# Designing a minibinder against Borreliella YeeA

A phenylalanine projects from a helix of the target, its ring surrounded by other hydrophobic side chains and, farther out, by charged ones. It marks our site on YeeA, a type II restriction/modification DNA methylase subunit from Borreliella, of which this sequence may be one domain.

Target sequence: MKKIPISLYKKLFIISIFNSLAFDFLLRRFVNITVVKSSLYQCSMPQPEEKDILANPLYLTLVKNTAFLIAKNDLLNFSNLIYLKHFGFSKEEADKILKLDTKDKFFNEKENEKENNFIVASLYSLTKEDFKILLNDFRVLKNKKGTEYILFLIEGYENFCKLN

Starting binder, 63 residues: MSKEEEFDEFLDNLIKNINKKILKYDSFDEDKKKKIIKKILLGLAEFFGGDEEKIIKKKVKEI

Backbone model:
Amino acid sequence: MKKIPISLYKKLFIISIFNSLAFDFLLRRFVNITVVKSSLYQCSMPQPEEKDILANPLYLTLVKNTAFLIAKNDLLNFSNLIYLKHFGFSKEEADKILKLDTKDKFFNEKENEKENNFIVASLYSLTKEDFKILLNDFRVLKNKKGTEYILFLIEGYENFCKLN
Amino acid sequence: MSKEEEFDEFLDNLIKNINKKILKYDSFDEDKKKKIIKKILLGLAEFFGGDEEKIIKKKVKEI
């Protein structure tokens, strides 16, 4: 198989971080802080090498889920079938992703986003208690989905950490 | 499209998404928003290195 350029894996990894609740939480903290050194901000972001992304199941899942989200939301114009094949999706998987009905689109996006949020939170070494604080800080999510969904996510993250 | 043009497009879309996040959660003056975006881009310059670093630093000057 032709090797995918390193910048593409790095692009997907960066997108996955920037779309996560953990990054949104950090970004909102920077709003409320007078001065933040760029080196301190940069040191808090995971910086895996390409081979780690390809070999580590969590990193690979993170970038594959992000490819799913891009293909459905056209965030970076990666809705091309050829890009999905380059990430190791079969033709059948890629066709399924590109043909996802709007009826099922939200559920699949929600599951992919949830899994990515758990992975990114674990990359930042967040405990269950930290993740609870993070989720309770997001007023928009709480208002839209309610408290039961927040508790569901907290339990989900705890279970994710036990399996990984 | 060249590698440079493709990466520049990636940066433009990334900046657009970051702006959406900032506007969604808090009201910022334009100067503070630009400072935050510049800090994020400089972090990415270190992460990518090489030719990508040069492209990112050029983009930072344009903001």

Every structure and outcome here is computed, and none has been checked by experiment. Each round changes the running best and is compared with it. Residues belong to the binder unless identified as the target's.

At the start, helix 1 of the binder lays Phe10, Leu14 and Ile18 along target Lys11, Ile14, Ile15 and Phe18. Helix 2 adds Ile40, Leu44, Phe47 and Phe48, while the intervening loop reaches target Arg28 and Val31.

## Round 1

Tyr25Trp/Glu46Leu/Phe48Tyr underperforms the starting design in silico. Loop residue Tyr25 originally rests on target Arg28, Glu46 has no consistent partner, and Phe48 lies against target Lys10, Lys11 and Ile14. The variant has no reliable predicted placement. Either the larger ring at 25 or the added hydroxyl at 48 could disturb packing, but the three changes cannot be separated.

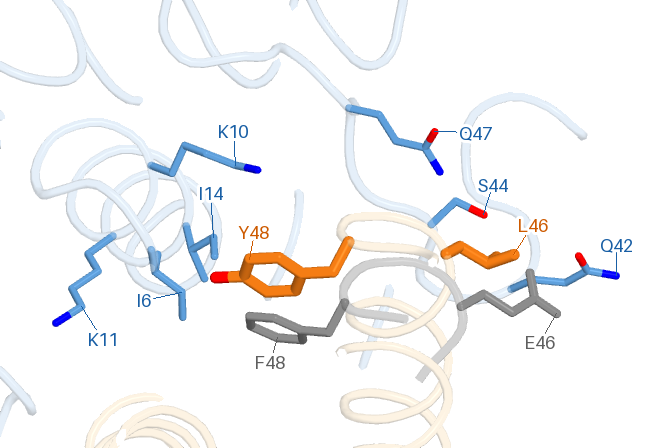
Phe48Tyr and Glu46Leu near target Lys10, Lys11, Ile14 and Gln47, with old side chains in gray, new ones in orange and target residues in blue. In every panel, a dashed line is a polar contact in that particular model; the text counts only contacts that most of the models share.

## Round 2

Ile18Leu outperforms the starting design in silico by a wide margin and becomes the running best. In helix 1, isoleucine touches target Phe18, whereas leucine reaches both Phe18 and Phe23. Leucine branches one carbon farther from the backbone, which probably fits this aromatic pair better. Elsewhere, Tyr25 gains a hydrogen bond to target Asp24 and contact with target Leu27, and Phe47 reaches target Ile53.

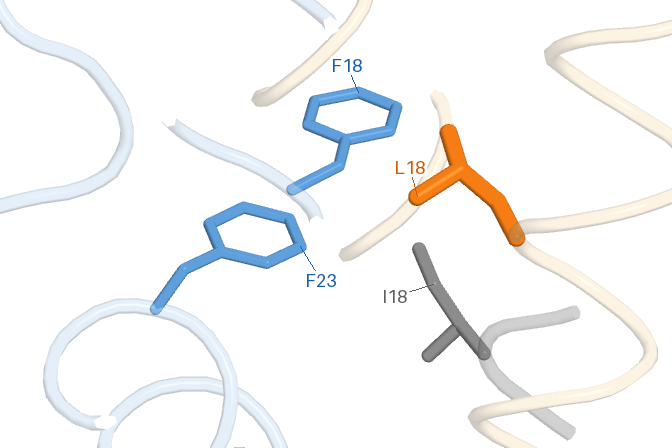
Ile18Leu beside target Phe18 and Phe23.

## Round 3

With Phe10Ser, the design underperforms heavily in silico. The helix 1 ring lies against target Lys11, whose long hydrocarbon stem offers a nonpolar surface. Small, polar serine probably cannot cover it, and no dependable binding arrangement emerges.

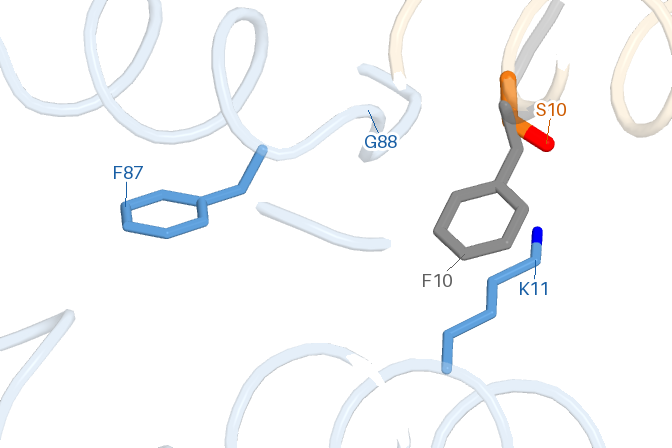
Phe10Ser, overlaid on the earlier pose, near target Lys11, Phe87 and Gly88.

## Round 4

Phe10Met/Leu18Lys greatly underperforms in silico. The complex is no longer modelled with confidence. Methionine replaces the ring against target Lys11 with a flexible chain, while lysine brings a charge to target Phe18 and Phe23. Either could be costly.

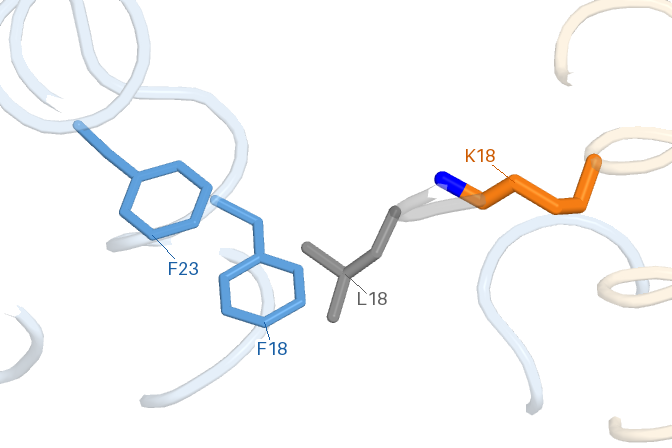
Leu18Lys, overlaid on the earlier pose, beside target Phe18 and Phe23.

## Round 5

Phe48Leu underperforms in silico, and the gap is large. In helix 2, Phe48 covers target Lys10 and Ile14, and its backbone hydrogen-bonds to that lysine. With leucine, the binder's position becomes uncertain. Hydrophobicity alone seems insufficient here, perhaps because the surface needs a broad, flat ring.

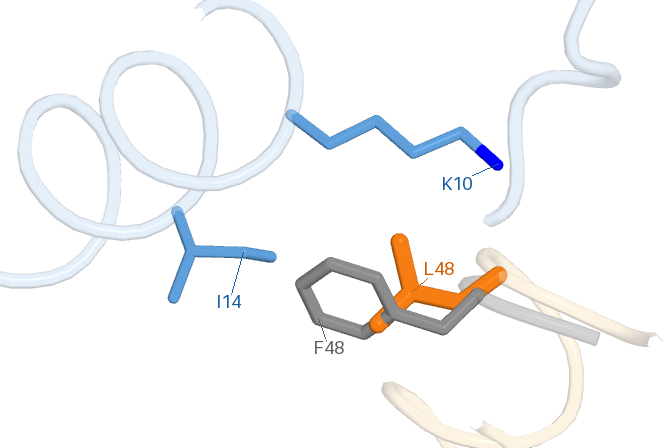
Phe48Leu, overlaid on the earlier pose, beside target Lys10 and Ile14.

## Round 6

Phe10Leu/Leu14Trp/Lys32Arg also underperforms badly in silico. Beforehand, Phe10 meets target Lys11, Leu14 sits on target Ile14 and Phe18, and Lys32 in helix 2 only grazes target Ile33. Afterward, no trustworthy pose remains. Tryptophan may crowd the middle of the interface, although the lost ring at 10 could equally be responsible.

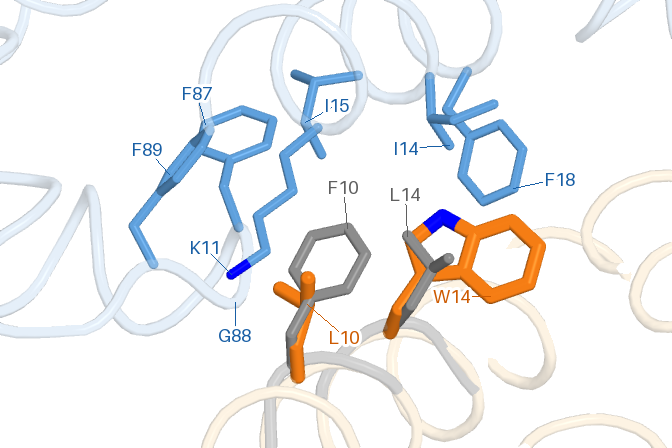
Phe10Leu and Leu14Trp, overlaid on the earlier pose, near target Lys11, Ile14, Ile15 and Phe18.

## Round 7

Leu18Val underperforms by a wide margin in silico. Leucine spans target Phe18 and Phe23, but the valine variant cannot be placed reliably. Valine is shorter and, like the original isoleucine, branches next to the backbone, so this site appears to reward leucine's shape and reach.

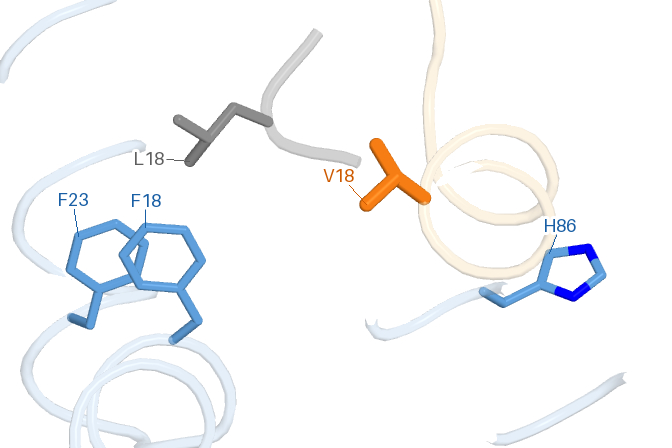
Leu18Val, overlaid on the earlier pose, near target Phe18, Phe23 and His86.

## Round 8

Asn13Lys/Asp26Lys outperforms the running best in silico, and both changes carry forward. In helix 1, Asn13 touches target Gly88, while its replacement lies against target Phe87, plausibly using its hydrocarbon stem. Loop position 26 has no persistent target contact before or after. The pair also makes the binder more positive, and neither change can be credited alone.

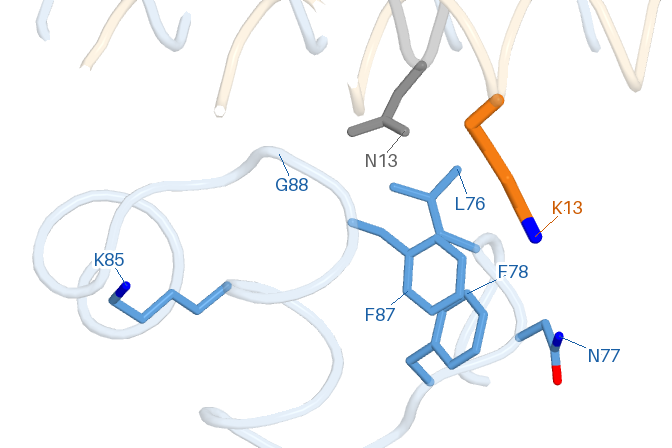
Asn13Lys near target Lys85, Phe87 and Gly88.

## Round 9

For Glu9Lys/Gly43Val/Phe47Leu, the design underperforms severely in silico. Glu9 in helix 1 only brushes target Gly88, the Gly43 backbone hydrogen-bonds to target Gln47, and Phe47 nestles among target Lys10, Phe13, Ile14 and Ile53. The variant lacks a credible pose. Losing that well-surrounded ring is a plausible cause, but the charge reversal or the added valine may contribute.

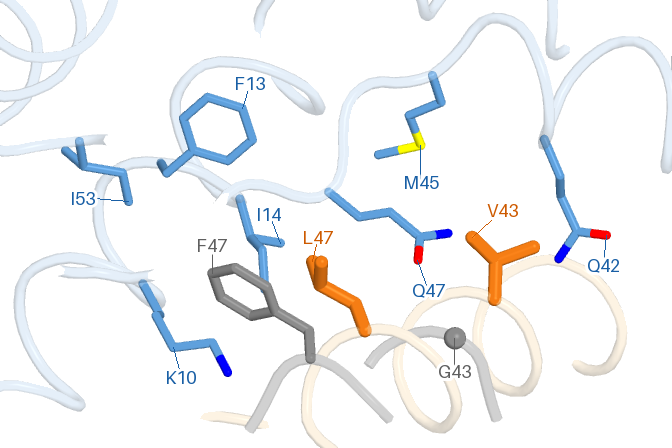
Phe47Leu and Gly43Val near target Lys10, Phe13, Ile14, Gln47 and Ile53.

## Round 10

Gly43Gln outperforms in silico and gives the new running best. This helix 2 position keeps its backbone hydrogen bond to target Gln47 and now has a side chain resting on target Met45. Glutamine probably fills unused space, and it also generally supports a helix better than glycine.

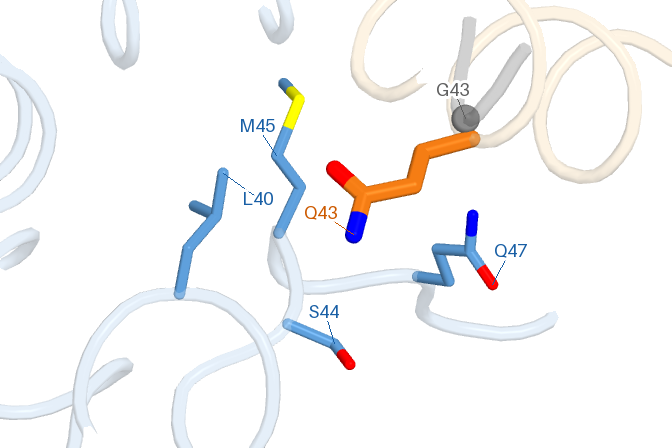
Gly43Gln beside target Ser44, Met45 and Gln47.

## Round 11

Phe10Leu/Phe48Ile sharply underperforms in silico. Phe10 had covered target Lys11 and Ile15, and Phe48 target Lys10, Lys11 and Ile14. With both rings replaced by smaller aliphatic groups, no convincing complex is predicted, consistent with lost coverage of this target helix.

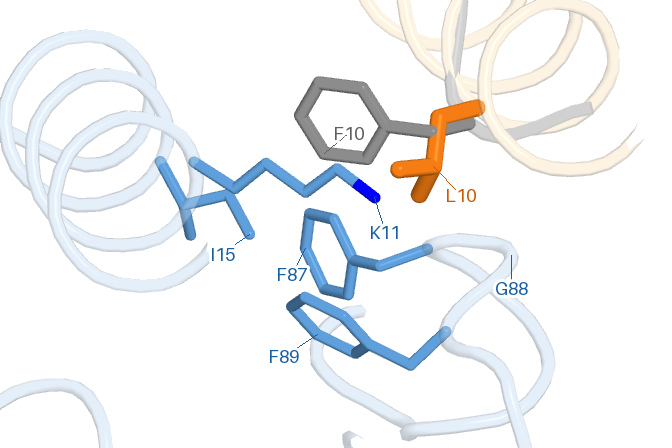
Phe10Leu, overlaid on the earlier pose, near target Lys11, Ile15 and Phe87.

## Round 12

Phe10Leu alone still underperforms by a large margin in silico. Leucine keeps contact with target Lys11 but exchanges target Ile15 for Phe87. Ile40 and Gln43 gain contacts with target Cys43, while the Phe48 backbone loses its hydrogen bond to target Lys10. New contacts evidently need not compensate for losing a well-fitted ring.

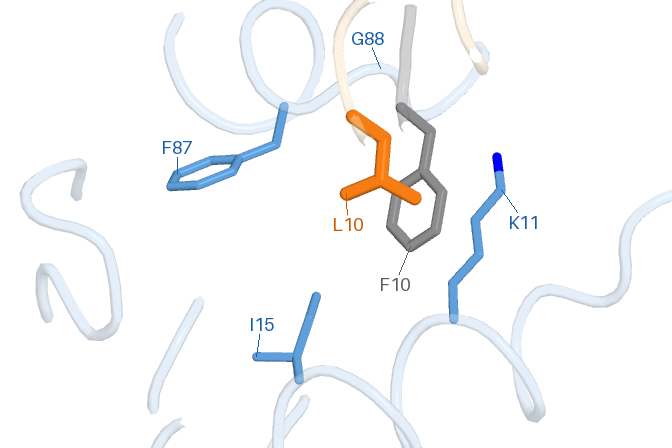
Phe10Leu among target Lys11, Ile15, Phe87 and Gly88.

## Round 13

Ile22Tyr/Leu44Ile/Glu46Asp underperforms dramatically in silico. At the end of helix 1, Tyr22 turns a glancing contact with target Leu27 into packing and hydrogen-bonds to target Asp24, as does Tyr25. Position 44 keeps target Ile14 but trades Met45 for Phe18. Asp46 hydrogen-bonds to target Gln47, which glutamate simply rested against. These mostly reasonable contacts do not explain the drop.

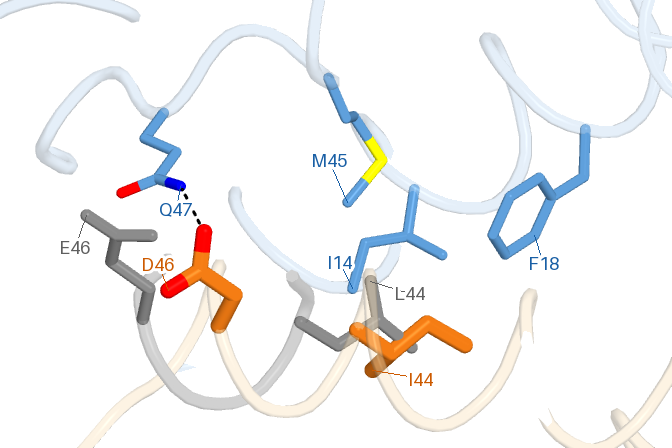
Leu44Ile and Glu46Asp near target Ile14, Phe18, Met45 and Gln47.

## Round 14

Phe7Met/Glu9Leu/Leu44Val outperforms in silico, and all three changes join the running best. In helix 1, Met7 only skims target Lys11, where phenylalanine had packed. Leu9 settles onto target Gly88 and Phe89, a loop that glutamate hardly reached. Val44 retains leucine's contacts with target Ile14 and Met45.

Glu6 also gains a hydrogen bond to target Ser90 and contact with target Glu93, and the Phe10 backbone bonds to that of target Gly88. Closer seating against this loop may explain the gain, although no change is isolated.

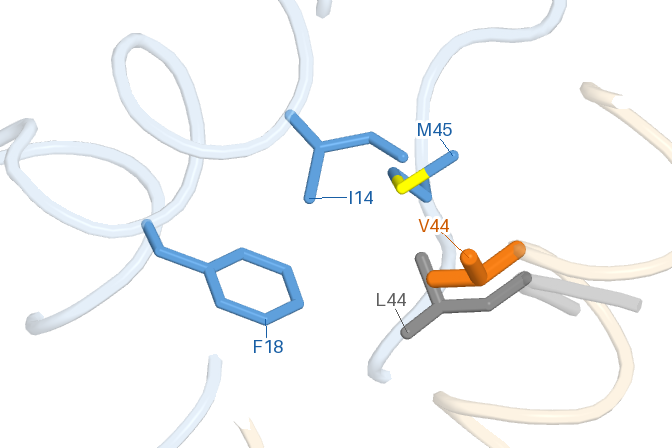
Leu44Val beside target Ile14, Phe18 and Met45.

## Round 15

Glu46Gln performs about level with the running best in silico and is not kept. Both side chains only graze target Gln47, although Gln43 loses its packing on target Met45. The charge at this peripheral helix 2 position seems to matter little.

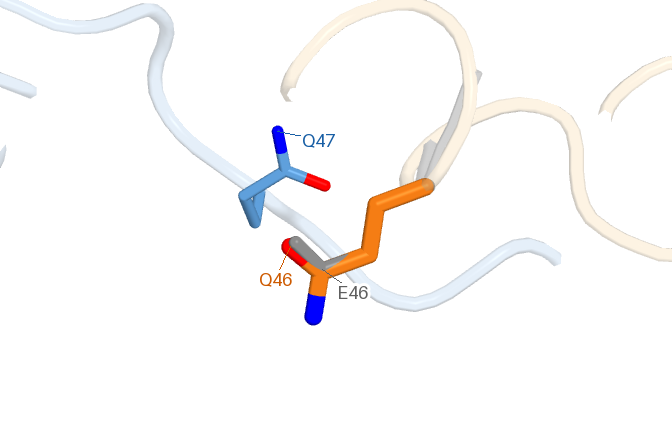
Glu46Gln beside target Gln47.

## Round 16

Phe10His underperforms steeply in silico. Phe10 now touches target Lys11, Ile14 and Ile15 and makes its backbone bond to target Gly88, whereas histidine leaves the pose unresolved. A smaller, polar ring apparently cannot replace phenylalanine's broad nonpolar face.

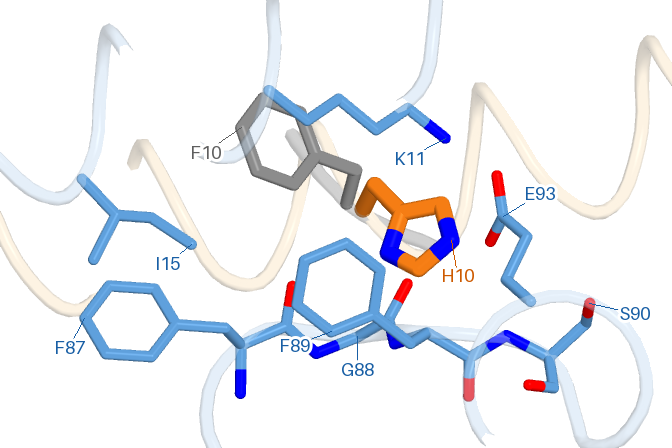
Phe10His, overlaid on the earlier pose, near target Lys11, Ile15, Phe87 and Gly88.

## Round 17

With Lys21Glu, the design underperforms in silico. Near the end of helix 1, lysine hydrogen-bonds to the backbone of target Phe18 and lies along target Leu27. Glutamate loses both contacts and places a negative charge near target Asp24, probably causing repulsion. Tyr25 gains a bond to that aspartate and Phe47 touches target Gln47, but the Glu6 and Phe10 hydrogen bonds to the target loop disappear.

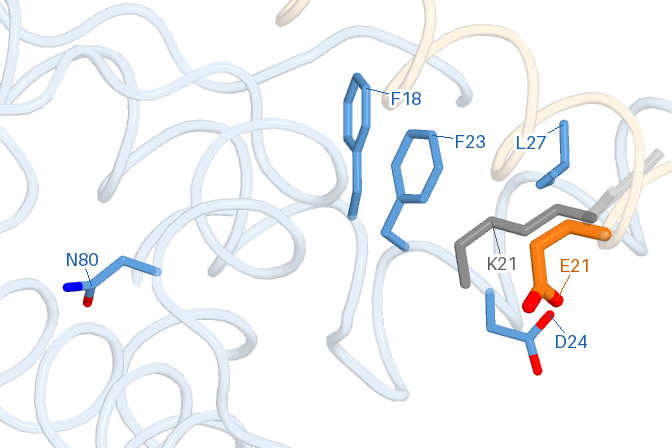
Lys21Glu near target Phe18, Asp24 and Leu27.

## Round 18

Leu9Pro roughly matches the running best in silico, so leucine stays. Proline keeps contact with target Gly88 but loses Phe89, and Met7 now packs against target Lys11. The Glu6 bond to target Ser90 and the Phe10 backbone bond to target Gly88 both vanish, suggesting that neither is essential. Proline usually disrupts helices, and may be tolerated here because it sits fairly early in helix 1.

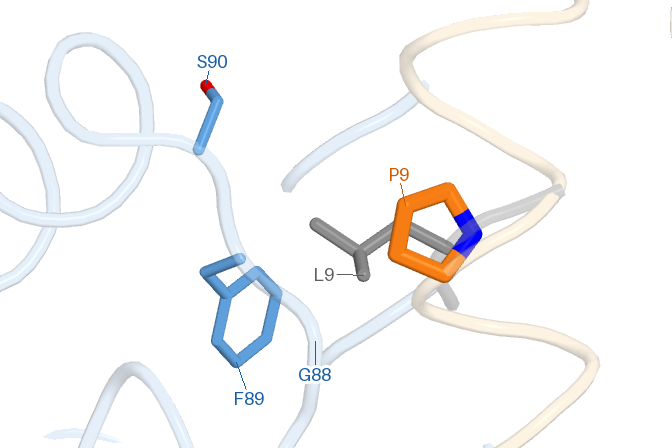
Leu9Pro beside target Gly88, Phe89 and Ser90.

## Round 19

Phe48Asn underperforms greatly in silico. Asparagine preserves the backbone hydrogen bond to target Lys10, but exchanges packing on target Ser7, Lys10, Lys11 and Ile14 for contact with target Ile6. Glu6 loses its hold on target Ser90 and Glu93, while Glu46 and Phe47 gain contact with target Gln47. As with leucine, the likely cost is the missing ring.

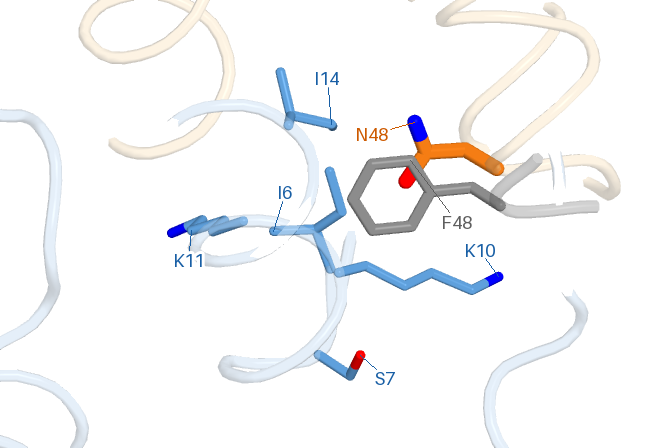
Phe48Asn near target Ile6, Ser7, Lys10, Lys11 and Ile14.

## What this target wants from a binder

The overall best is the round 14 design, which carries Phe7Met/Glu9Leu/Asn13Lys/Ile18Leu/Asp26Lys/Gly43Gln/Leu44Val. It far outperforms the start in silico, and its interface is predicted with confidence.

Final binder: MSKEEEMDLFLDKLIKNLNKKILKYKSFDEDKKKKIIKKILLQVAEFFGGDEEKIIKKKVKEI

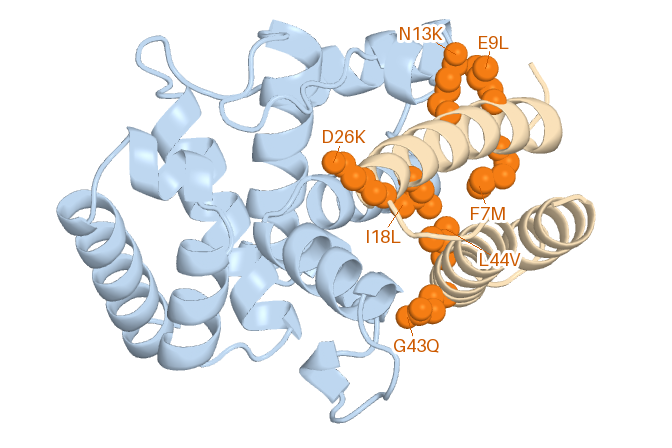
The whole final complex, with the target in pale blue, the binder in pale orange and side chains that differ from the start as orange spheres.

The predictions favor phenylalanine at binder positions 10 and 48, covering target Ile14 and the neighboring lysine stems, and leucine at 18, spanning target Phe18 and Phe23. Phe47, Leu14, Ile40 and Val44 complete the hydrophobic core, although none was varied alone.

Around that core, they favor glutamine at 43 beside target Met45, and lysine at 21 to bond with the backbone of target Phe18 near acidic Asp24. Leu9 and Lys13 lie against target residues 86 to 89, but entered with other changes. Positions 9 and 46 appear to allow some variation.

The predictions argue against smaller or polar side chains at 10 and 48, branching next to the backbone at 18, and negative charge at 21. Above all, they favor preserving the fit of the hydrophobic core, since added hydrogen bonds elsewhere do not reliably make up for disturbing it.